Q: The patch in question has an aspartate at its rim, an acidic residue beside greasy neighbours. It belongs to the response regulatory domain of Blue-light-activated protein from Pseudomonas syringae pv. tomato. What meets it?

Target: RILIVEDRPDVAELAKMVLDDYGYVSEIVLNAREALKKFESGNMYDLLFTDLIMPGGMNGVMLAREVRRRYPKVKVLLTTGYAESSIERTDIGGSEFDVVSKPCMPHDLARKVRQVL
Starting binder, 73 residues: PPLNGTTLPELEEGLRKFPIYVGAFLYLLNERRRAREEANGPPTEADEREDERMFREMMGFIIPRFIRFLLGQ

Backbone model:
Amino acid sequence: RILIVEDRPDVAELAKMVLDDYGYVSEIVLNAREALKKFESGNMYDLLFTDLIMPGGMNGVMLAREVRRRYPKVKVLLTTGYAESSIERTDIGGSEFDVVSKPCMPHDLARKVRQVL
Amino acid sequence: PPLNGTTLPELEEGLRKFPIYVGAFLYLLNERRRAREEANGPPTEADEREDERMFREMMGFIIPRFIRFLLGQ
């Protein structure tokens, strides 16, 4: 079960369509606060799939660290834009979290999700 | 109206969603193109070929699923 965190509903729907096609069950929230509410309500997720940069204060790294701290069995996969990929690798400690670039081709996304789980 | 067990509301939802998938992908591809141009200047021939390949690959994923949806599969 995958929680998708993406501030653009259309991008979130594309990601959900790809993941559903590969047999995953996924839900969409549009910001980090809603993601935390899902976890706090007792929802069980295997993977947090979150955008790295989101408007509204909390970025995806902060969300991922909080989720890992509170729910250590939950896996994390971040998404980044093109310009952010080289800088964000350094900023996230290189290997702290797995990352994919947007846009990510469907097979590559499915492969990366399988690797993380 | 229903195609092979698909209800009219399901057909309307699918017809609405498939253009959204295409539009979302084009948005992401164009955002990548803009960021690359801002960082590196005008796109090279290799850049253009990569972008075209990515678009074709994504359409090759989306379009068959849209066709299957229309056929009620």
């Amino acid at each position: 079960r995958i929680l998708i965190v993406e501030d653009r509903p259309d991008v979130a729907e594309l990601a959900k369509m790809v993941l559903d096609d590969y047999g995953y069950v996924s839900e969409i929230v549009l910001n980090a606060r809603e993601a935390l509410k899902k976890f706090e309500s007792g929802n069980m997720y295997d993977l947090l799939f979150t955008d790295l940069i989101m408007p509204g204060g909390m970025n995806g790294v902060m969300l991922a660290r909080e989720v890992r701290r509170r729910y250590p069995k939950v896996k994390v996969l971040l998404t980044t834009g093109y310009a952010e990929s080289s800088i964000e690798r350094t900023d996230i400690g290189g290997s702290e979290f797995d990352v994919v670039s947007k846009p990510c081709m469907p097979h590559d996304l499915a492969r990366k999700v399988r690797q993380v789980l | 109206p229903p195609l092979n067990g698909t209800t009219l509301p399901e057909l309307e939802e699918g017809l609405r969603k498939f253009p959204i998938y295409v539009g979302a992908f084009l948005y992401l591809l164009n955002e990548r193109r803009r960021a690359r141009e801002e960082a590196n200047g005008p796109p090279t021939e290799a850049d253009e070929r990569e972008d075209e390949r990515m678009f074709r690959e994504m359409m090759g994923f989306i379009i068959p699923r849209f066709i299957r949806f229309l056929l009620g599969q």

A: That aspartate is the target's Asp21. In the starting model, the binder's second helix covers it with Phe61, which also lies over Met17, Val18, Tyr22 and Pro106, while Arg65 offers an opposite charge. The first helix runs across the rest: Tyr21 over Glu13, Leu14 and Met17, Ala24 and Leu28 around Val11, and Arg32, Ala35 and Arg36 towards Pro103 and Tyr82. The structures and binding effects here all come from computation, not experiment, so whether any design really binds is unknown.

Q: Is predicted binding lost with Thr7Ser/Gly14Glu/Leu29Phe/Ile62Leu?

A: No, it's preserved, about equal to the start, which remains the working design. Binder residues 7 and 14 have no lasting target contact before or after, and residue 29 only grazes Pro103 either way. On helix 2, Ile62 sits against Met17; Leu62 touches Met17 and Leu14 lightly. One greasy side chain replaces another of equal size, which probably explains the small effect.

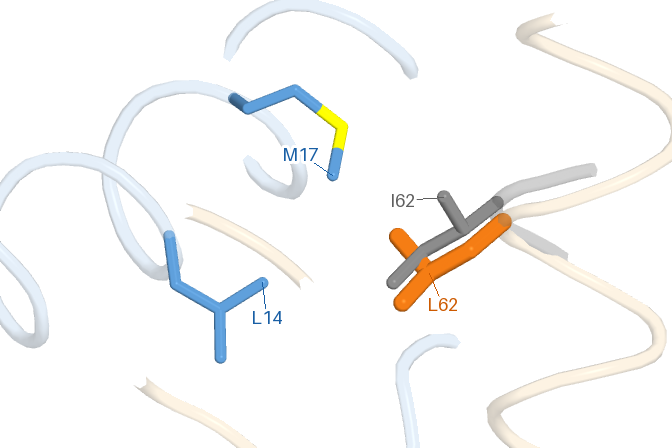
Ile62Leu beside the target's Leu14 and Met17, with the old side chain gray, the new one orange and the target's residues blue. Only one of the repeated predictions is pictured each time, with dashes for its possible hydrogen bonds; the text counts only contacts that most of the models share.

Q: I would like to ask, if you don't mind, whether Lys17Glu/Leu28Asn/Leu29Tyr/Arg65Glu is bad news for the binder's predicted binding.

A: Yes, it's very bad news, and the working design stays unchanged. The model has no trustworthy placement for this variant, so its new contacts can't be read. Beforehand, Lys17 pairs with Glu13, Arg65 pairs with Asp21, and Leu28 rests on Val11, Lys102 and Pro103. Two of the changes turn positive residues negative opposite acidic partners, so repulsion is a likely contributor.

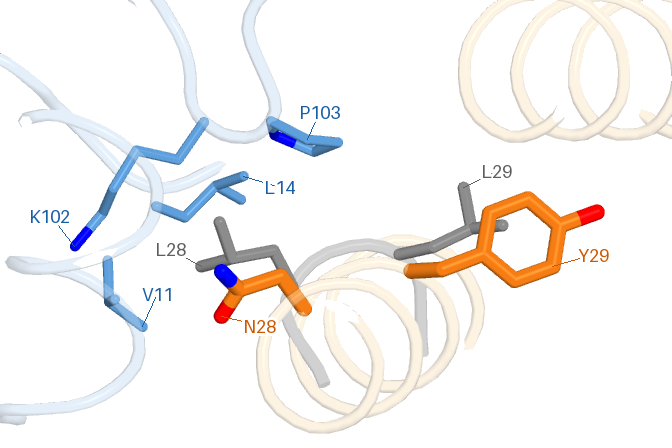
Leu28Asn and Leu29Tyr, laid onto the earlier design's pose, near the target's Val11, Leu14, Lys102 and Pro103.

Q: Good or bad for predicted binding: Ala24Asp/Leu28Ala/Leu29Val/Arg68Ser?

A: Bad, by a large margin; none of it is kept. Again the pose is too uncertain to read. In the working design, Ala24 nestles against Asp10, Val11 and Leu14 from the middle of helix 1, and Arg68, late in helix 2, grazes Asp21. Asp24 would put a charge where a small nonpolar residue sat, a plausible source of trouble, though the four changes can't be separated.

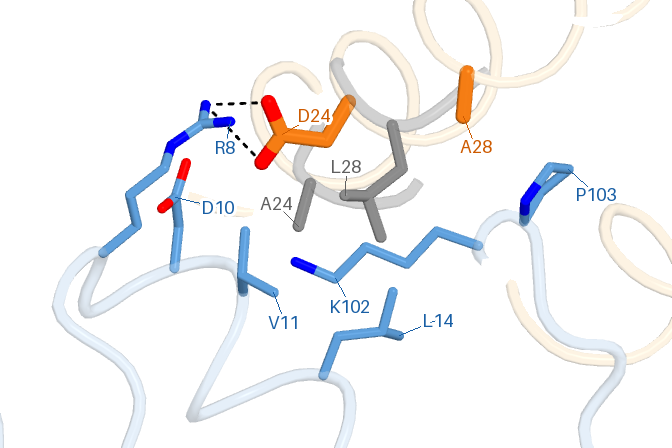
Ala24Asp and Leu28Ala near the target's Arg8, Asp10, Val11, Leu14, Lys102 and Pro103.

Q: Pick the right word for the predicted binding of Pro2Leu/Leu29Tyr/Ala35Glu/Pro64Asn: stronger or weaker?

A: Stronger, plainly so, and all four changes enter the working design. Residues 2 and 64 touch nothing on the target, and Tyr29 still only brushes Pro103. Near the end of helix 1, Ala35 meets Tyr82, while Glu35 meets both Tyr82 and Ala83. Its longer side chain probably allows that extra reach, but the gain can't be credited to it alone. Elsewhere, Arg65 now also rests on Met17 and keeps its charge pairing with Asp21.

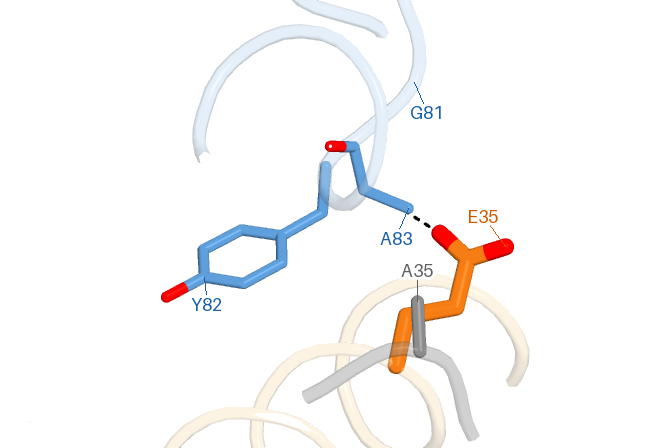
Ala35Glu beside the target's Gly81, Tyr82 and Ala83.

Q: Could you give me the predicted verdict on Lys17Gln/Phe25His/Arg32Phe/Phe61Tyr: a help, a hindrance, or neither?

A: A hindrance, and the working design stands. Gln17 loses the pairing with Glu13, and Arg68 loses its own with Asp21. Phe25, on helix 1, lies on Pro103; His25 makes only faint contact there and with Leu14. Phe32 adds Tyr82 to Pro103. Tyr61 gains a hydrogen bond to Asp21 but gives up Val18 and Tyr22. Histidine is smaller and more polar than phenylalanine, which may weaken the greasy contact at 25.

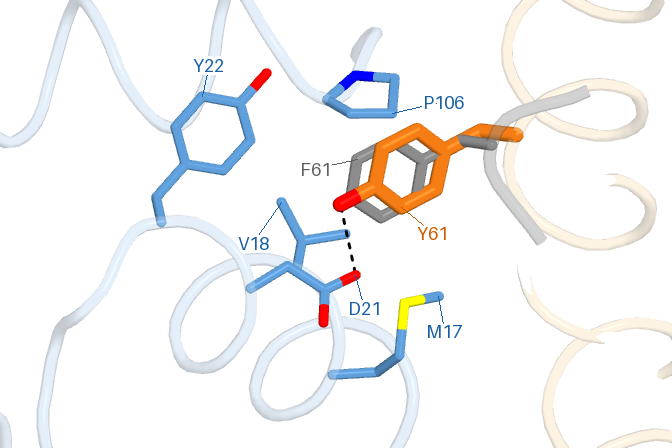
Phe61Tyr near the target's Met17, Val18, Asp21, Tyr22 and Pro106.

Q: Give me a call, going by the predictions, on Tyr21Asp/Glu57Leu/Phe61Leu/Arg65Tyr: keep, cut, or indifferent?

A: Cut; predicted binding worsens greatly, and nothing carries over. No reliable pose shows where the new side chains go. What they replace is substantial: Tyr21 over Glu13, Leu14 and Met17, Glu57 against Met105, Phe61 across its greasy patch, and Arg65 beside Met17 and Asp21. Aspartate at 21 is small and negative, probably a poor neighbour for Glu13.

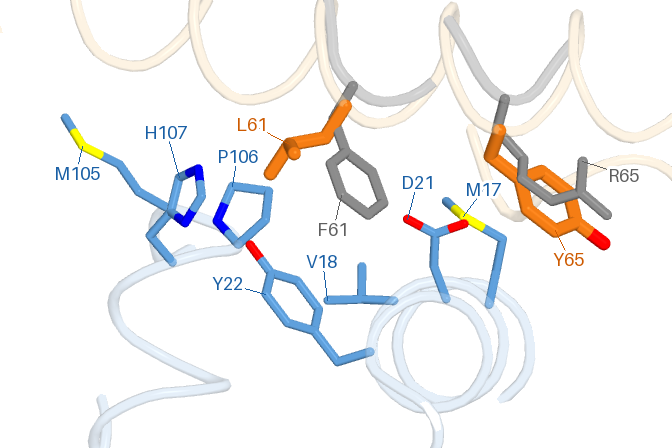
Phe61Leu and Arg65Tyr, laid onto the earlier design's pose, near the target's Met17, Val18, Asp21, Tyr22, Met105, Pro106 and His107.

Q: Is predicted binding lost with Ile20Lys/Ala24Arg/Leu28Tyr/Met58Phe?

A: Yes, it declines sharply, so the previous design is retained. Lys20 lets go of Asp10, which Ile20 had touched from helix 1. Arg24 forms a salt bridge with Asp10 but loses Leu14 and comes near Arg8. Tyr28 hydrogen-bonds to Arg8 yet gives up Val11, and Phe58, on helix 2, trades Pro106 for Leu14. Repulsion between Arg24 and the target's Arg8 may offset the new pairing.

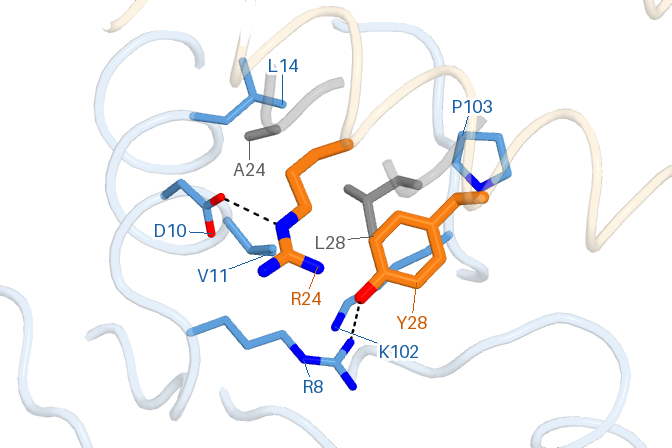
Leu28Tyr and Ala24Arg near the target's Arg8, Asp10, Val11, Leu14, Lys102 and Pro103.

Q: May I ask whether Lys17Arg/Tyr27Arg/Arg36Met/Phe61Leu is bad news for predicted binding?

A: Yes, it's bad news, and the working design doesn't change. Arg17 fails to keep the Glu13 pairing. Tyr27, on helix 1, lies against Arg8; Arg27 pairs with Asp10 instead but leaves two positive charges close together, a likely cost. Met36 still meets Tyr82, and Leu61 keeps most of phenylalanine's neighbours but loses Tyr22.

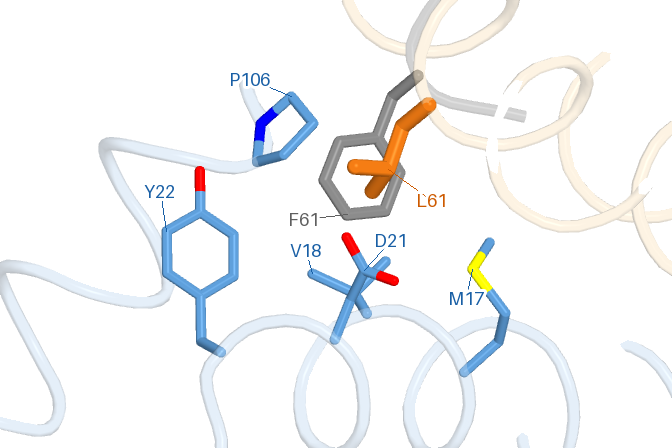
Phe61Leu near the target's Met17, Val18, Asp21, Tyr22 and Pro106.

Q: Good or bad for predicted binding: Lys17Glu/Ile20Val/Arg36Tyr/Met58Tyr?

A: Bad, and the changes are dropped. Tyr58 actually gains neighbours, reaching Leu14, Val18 and Cys104 as well as the Pro106 that Met58 already touches. Val20 stays on Asp10 and Tyr36 on Tyr82. Glu17 loses the salt bridge to Glu13, as expected when both residues are acidic. Whether that outweighs the gains at 58 can't be told from this combination.

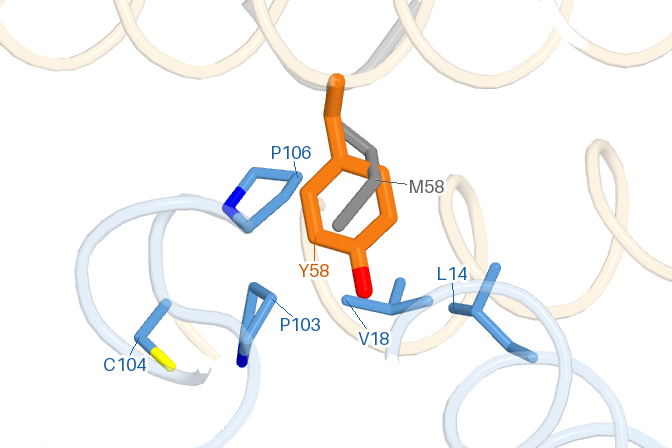
Met58Tyr near the target's Leu14, Val18, Pro103, Cys104 and Pro106.

Q: Which word fits the predicted binding of Tyr27Arg/Glu57Gln/Ile62Leu/Arg65Asn: stronger or weaker?

A: Weaker, so the working design holds. Arg27 again pairs with Asp10 while crowding the positive Arg8, so the same repulsion may be at work. Gln57 keeps Met105 and Leu62 keeps Met17. Asn65 replaces the salt bridge to Asp21 with a hydrogen bond and loses Met17.

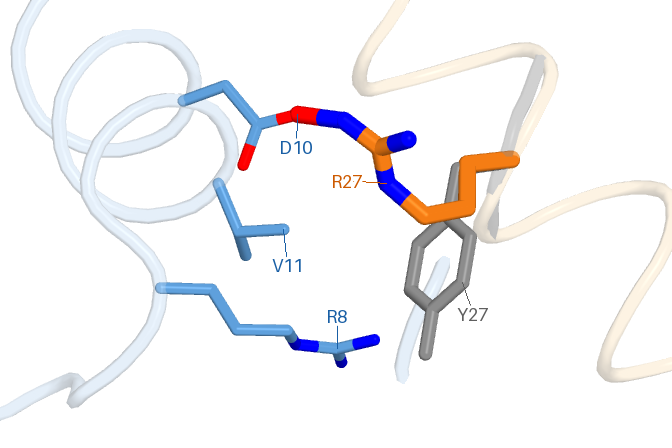
Tyr27Arg near the target's Arg8, Asp10 and Val11.

Q: What is the predicted verdict on Tyr29Asp/Arg32Ile/Glu35Asp/Asn40Ser: a help, a hindrance, or neither?

A: A hindrance; the four changes are set aside. Asp29 still only skims Pro103, Ile32 adds Tyr82 to Pro103, and Ser40, at the far end of helix 1, keeps the hydrogen bond to Tyr82 that Asn40 makes. Asp35 holds Tyr82 but loses Ala83. Aspartate carries glutamate's charge on a shorter side chain, so reduced reach is a fair inference.

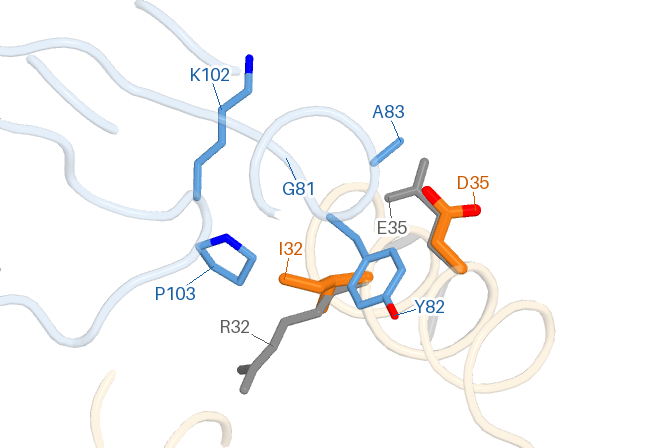
Arg32Ile and Glu35Asp near the target's Gly81, Tyr82, Ala83, Lys102 and Pro103.

Q: Keep, cut, or indifferent, on the predictions, for Tyr21His/Leu28Tyr/Arg53Tyr/Arg68Glu?

A: Cut; predicted binding is far worse, and the working design survives intact. His21, Tyr28 and Tyr53 all keep their predecessors' target neighbours. The clear difference is at 68, where arginine's salt bridge to Asp21 gives way to a glutamate close to that same acid. Like charges repel, which probably contributes.

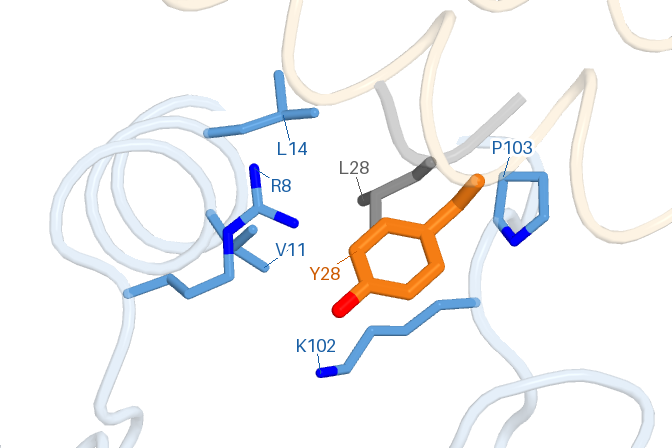
Leu28Tyr near the target's Arg8, Val11, Leu14, Lys102 and Pro103.

Q: Is predicted binding lost with Ile20Ala/Tyr21Arg/Phe25Leu/Ile62Asp?

A: Yes, heavily, and nothing is carried forward. The modelled pose is too doubtful to show replacement contacts. The originals touch Asp10 through Ile20, Glu13, Leu14 and Met17 through Tyr21, and Pro103 through Phe25, with Ile62 lightly against Leu14 and Met17. A charged aspartate at 62 probably suits that greasy spot poorly.

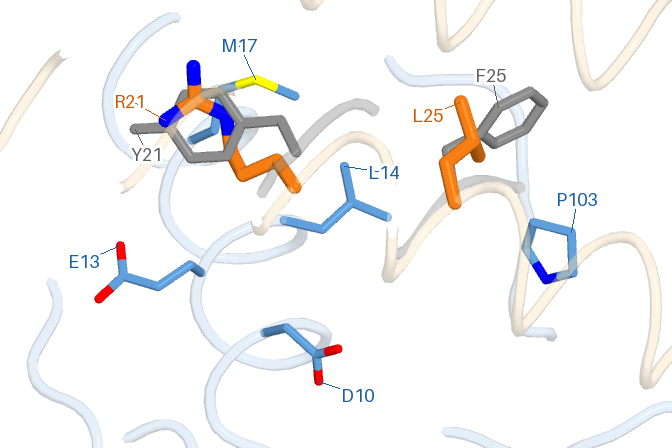
Tyr21Arg and Phe25Leu near the target's Asp10, Glu13, Leu14, Met17 and Pro103.

Q: Would Thr7Ser/Ile20Arg/Tyr27Asp/Tyr29Phe be bad news for predicted binding?

A: Neither good nor bad: it comes out about level, and the working design is left as it was. Arg20 stays on Asp10 and adds a salt bridge, an attraction of opposite charges that may balance losses elsewhere. Asp27 abandons Arg8, and Lys17 loses Glu13, though the binder's Glu31 now pairs with Arg8. Ser7 remains free of the target, and Phe29 just touches Pro103.

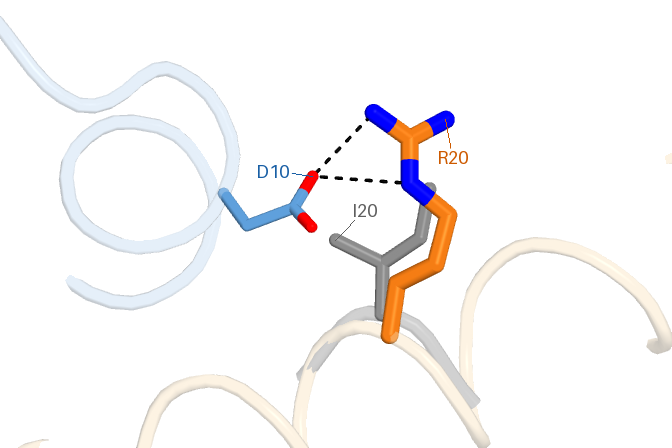
Ile20Arg beside the target's Asp10.

Q: Good or bad for predicted binding: Ile20Tyr/Arg32Tyr/Asn40Asp/Glu57Met?

A: Bad, with no change to the working design. Yet Tyr20 reaches Pro9 and Glu13 as well as Asp10, and its side chain hydrogen-bonds to Asp10's backbone. Tyr32 adds Tyr82, Asp40 keeps its hydrogen bond there, and Met57 keeps Met105. Ala24 loses Val11, but the contacts as a whole don't explain the decline.

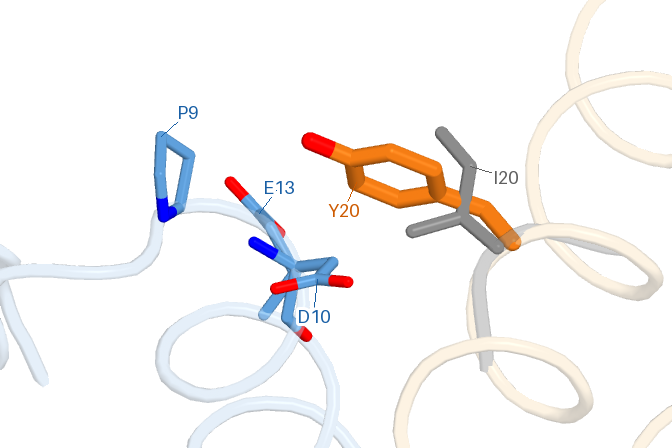
Ile20Tyr near the target's Pro9, Asp10 and Glu13.

Q: Stronger or weaker predicted binding for Leu28Phe/Glu57Gly/Phe61Met/Arg65Ser?

A: Much weaker, so the working design is kept. Phe28 and Met61 retain the neighbours of the residues they replace. Ser65 loses the pairing with Asp21 and only lightly meets Met17. Gly57 has little hold on Met105 or Pro106; with no side chain, and a tendency to loosen helices, glycine is a likely weak point.

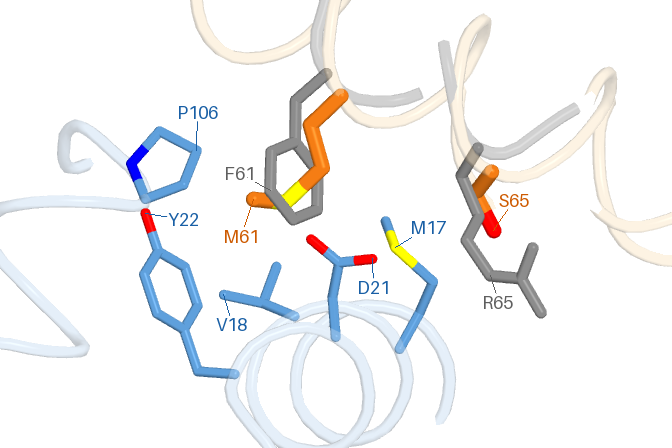
Phe61Met and Arg65Ser near the target's Met17, Val18, Asp21, Tyr22 and Pro106.

Q: A help, a hindrance, or neither, as predicted: Phe25Asn/Met54His/Met58Phe/Arg65Glu?

A: A serious hindrance, and all four are left out. Asn25 loses Pro103. Met54, on helix 2, covers Pro103, Cys104 and Met105, of which His54 keeps only Met105. Phe58 gains Leu14 and Val18 beside Pro106. Glu65 sits by Asp21, where repulsion between two acids probably replaces attraction.

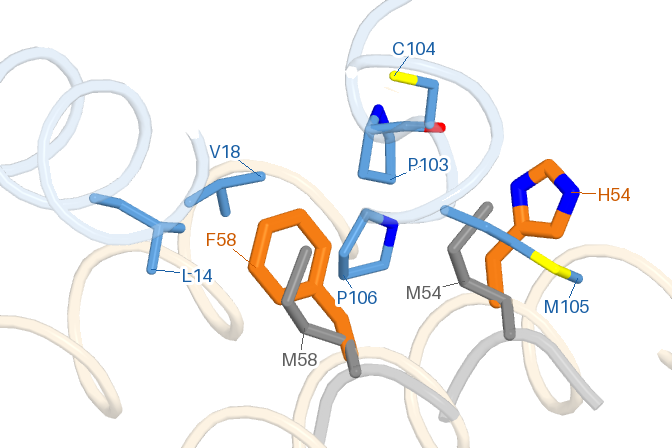
Met58Phe and Met54His near the target's Leu14, Val18, Pro103, Cys104, Met105 and Pro106.

Q: Keep, cut, or indifferent, on the predictions, for Thr6Ile/Glu12Arg/Gly14Glu/Pro19Leu?

A: Keep; predicted binding plainly improves, and all four join the working design. None of these residues, in the loop before helix 1 or in the helix itself, has lasting contact with the target before or after. The salt bridges from Lys17 to Glu13 and Arg65 to Asp21 even disappear. Contacts therefore don't explain the gain. Proline fits poorly inside helices, so Pro19Leu may steady the binder, but no variant tests it alone.

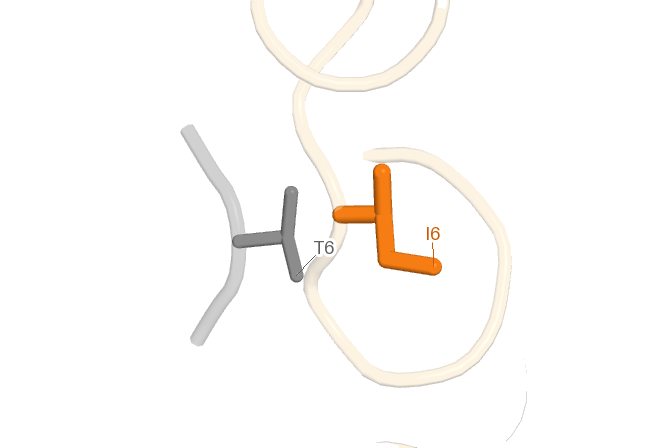
Thr6Ile, with the old binder laid onto the new pose and no target residue close enough to be drawn.

Q: Is predicted binding lost with Tyr21Arg/Arg36Ala/Glu57Trp/Phe61Tyr?

A: Yes, by a wide margin, and the working design remains. Arg21 pairs with Glu13 and still covers Leu14 and Met17. Ala36 keeps Tyr82, and Trp57 keeps Met105. Tyr61 hydrogen-bonds to Asp21 but loses Val18 and Tyr22, as it does in the earlier step. Its added polarity may suit that greasy patch less well, though the blame can't be assigned to one change.

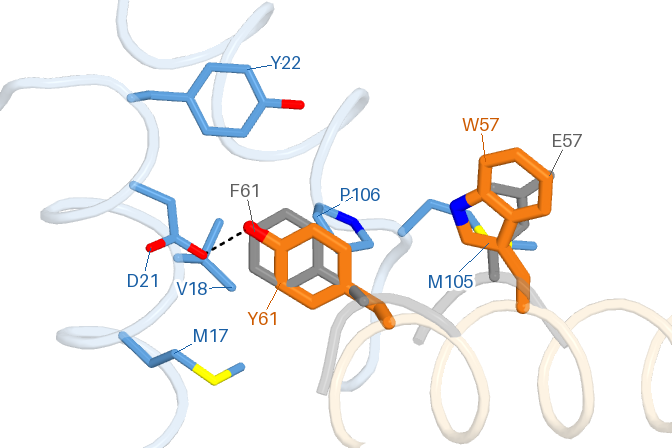
Phe61Tyr and Glu57Trp near the target's Met17, Val18, Asp21, Tyr22, Met105 and Pro106.

Q: Which design is the overall best?

A: The one completed by Thr6Ile/Glu12Arg/Gly14Glu/Pro19Leu, on top of Pro2Leu/Leu29Tyr/Ala35Glu/Pro64Asn. Its predicted binding is far stronger than the start's, and its modelled interface is confident.

Final binder: PLLNGITLPELREELRKFLIYVGAFLYLYNERRREREEANGPPTEADEREDERMFREMMGFIINRFIRFLLGQ

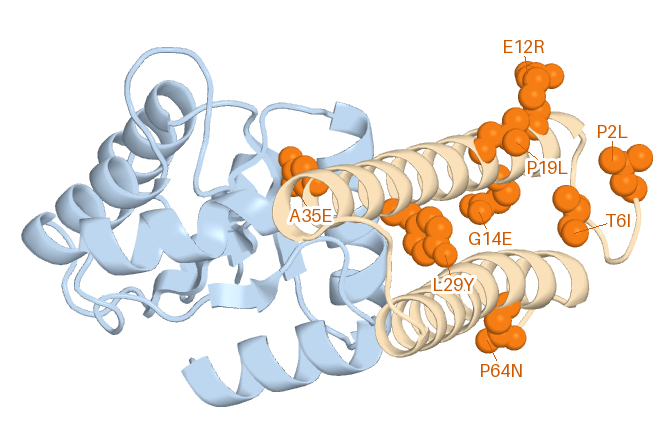
The whole final complex, target pale blue and binder pale orange, with side chains that differ from the start as orange spheres.

Q: What does this target want from a binder?

A: The predictions favor a greasy core with polar edges. On helix 1, that means Tyr21 over Leu14 and Met17, small Ala24 by Val11, Leu28 against Val11 and Pro103, and Phe25 on Pro103. On helix 2, it means Met54 over Pro103 to Met105, and Phe61 across Met17, Val18, Tyr22 and Pro106. Every replacement tried at these positions falls in a losing combination, even where contacts persist, so each residue's own share is uncertain.

At the edges, Glu35 and Asn40 suit Tyr82, and positive residues at 65 and 68 suit Asp21. The best model loses Arg65's salt bridge but keeps Arg68's, so not every pairing seems essential. Lys17's pairing with Glu13 also looks dispensable. Position 29 tolerates several residues, and Ile20 can become arginine without apparent cost in one combination.

The predictions advise against acids near Asp21, arginine at 27 near Arg8, and charge at 24. They also suggest looking beyond the contacts, since changes that never touch the target accompany both gains.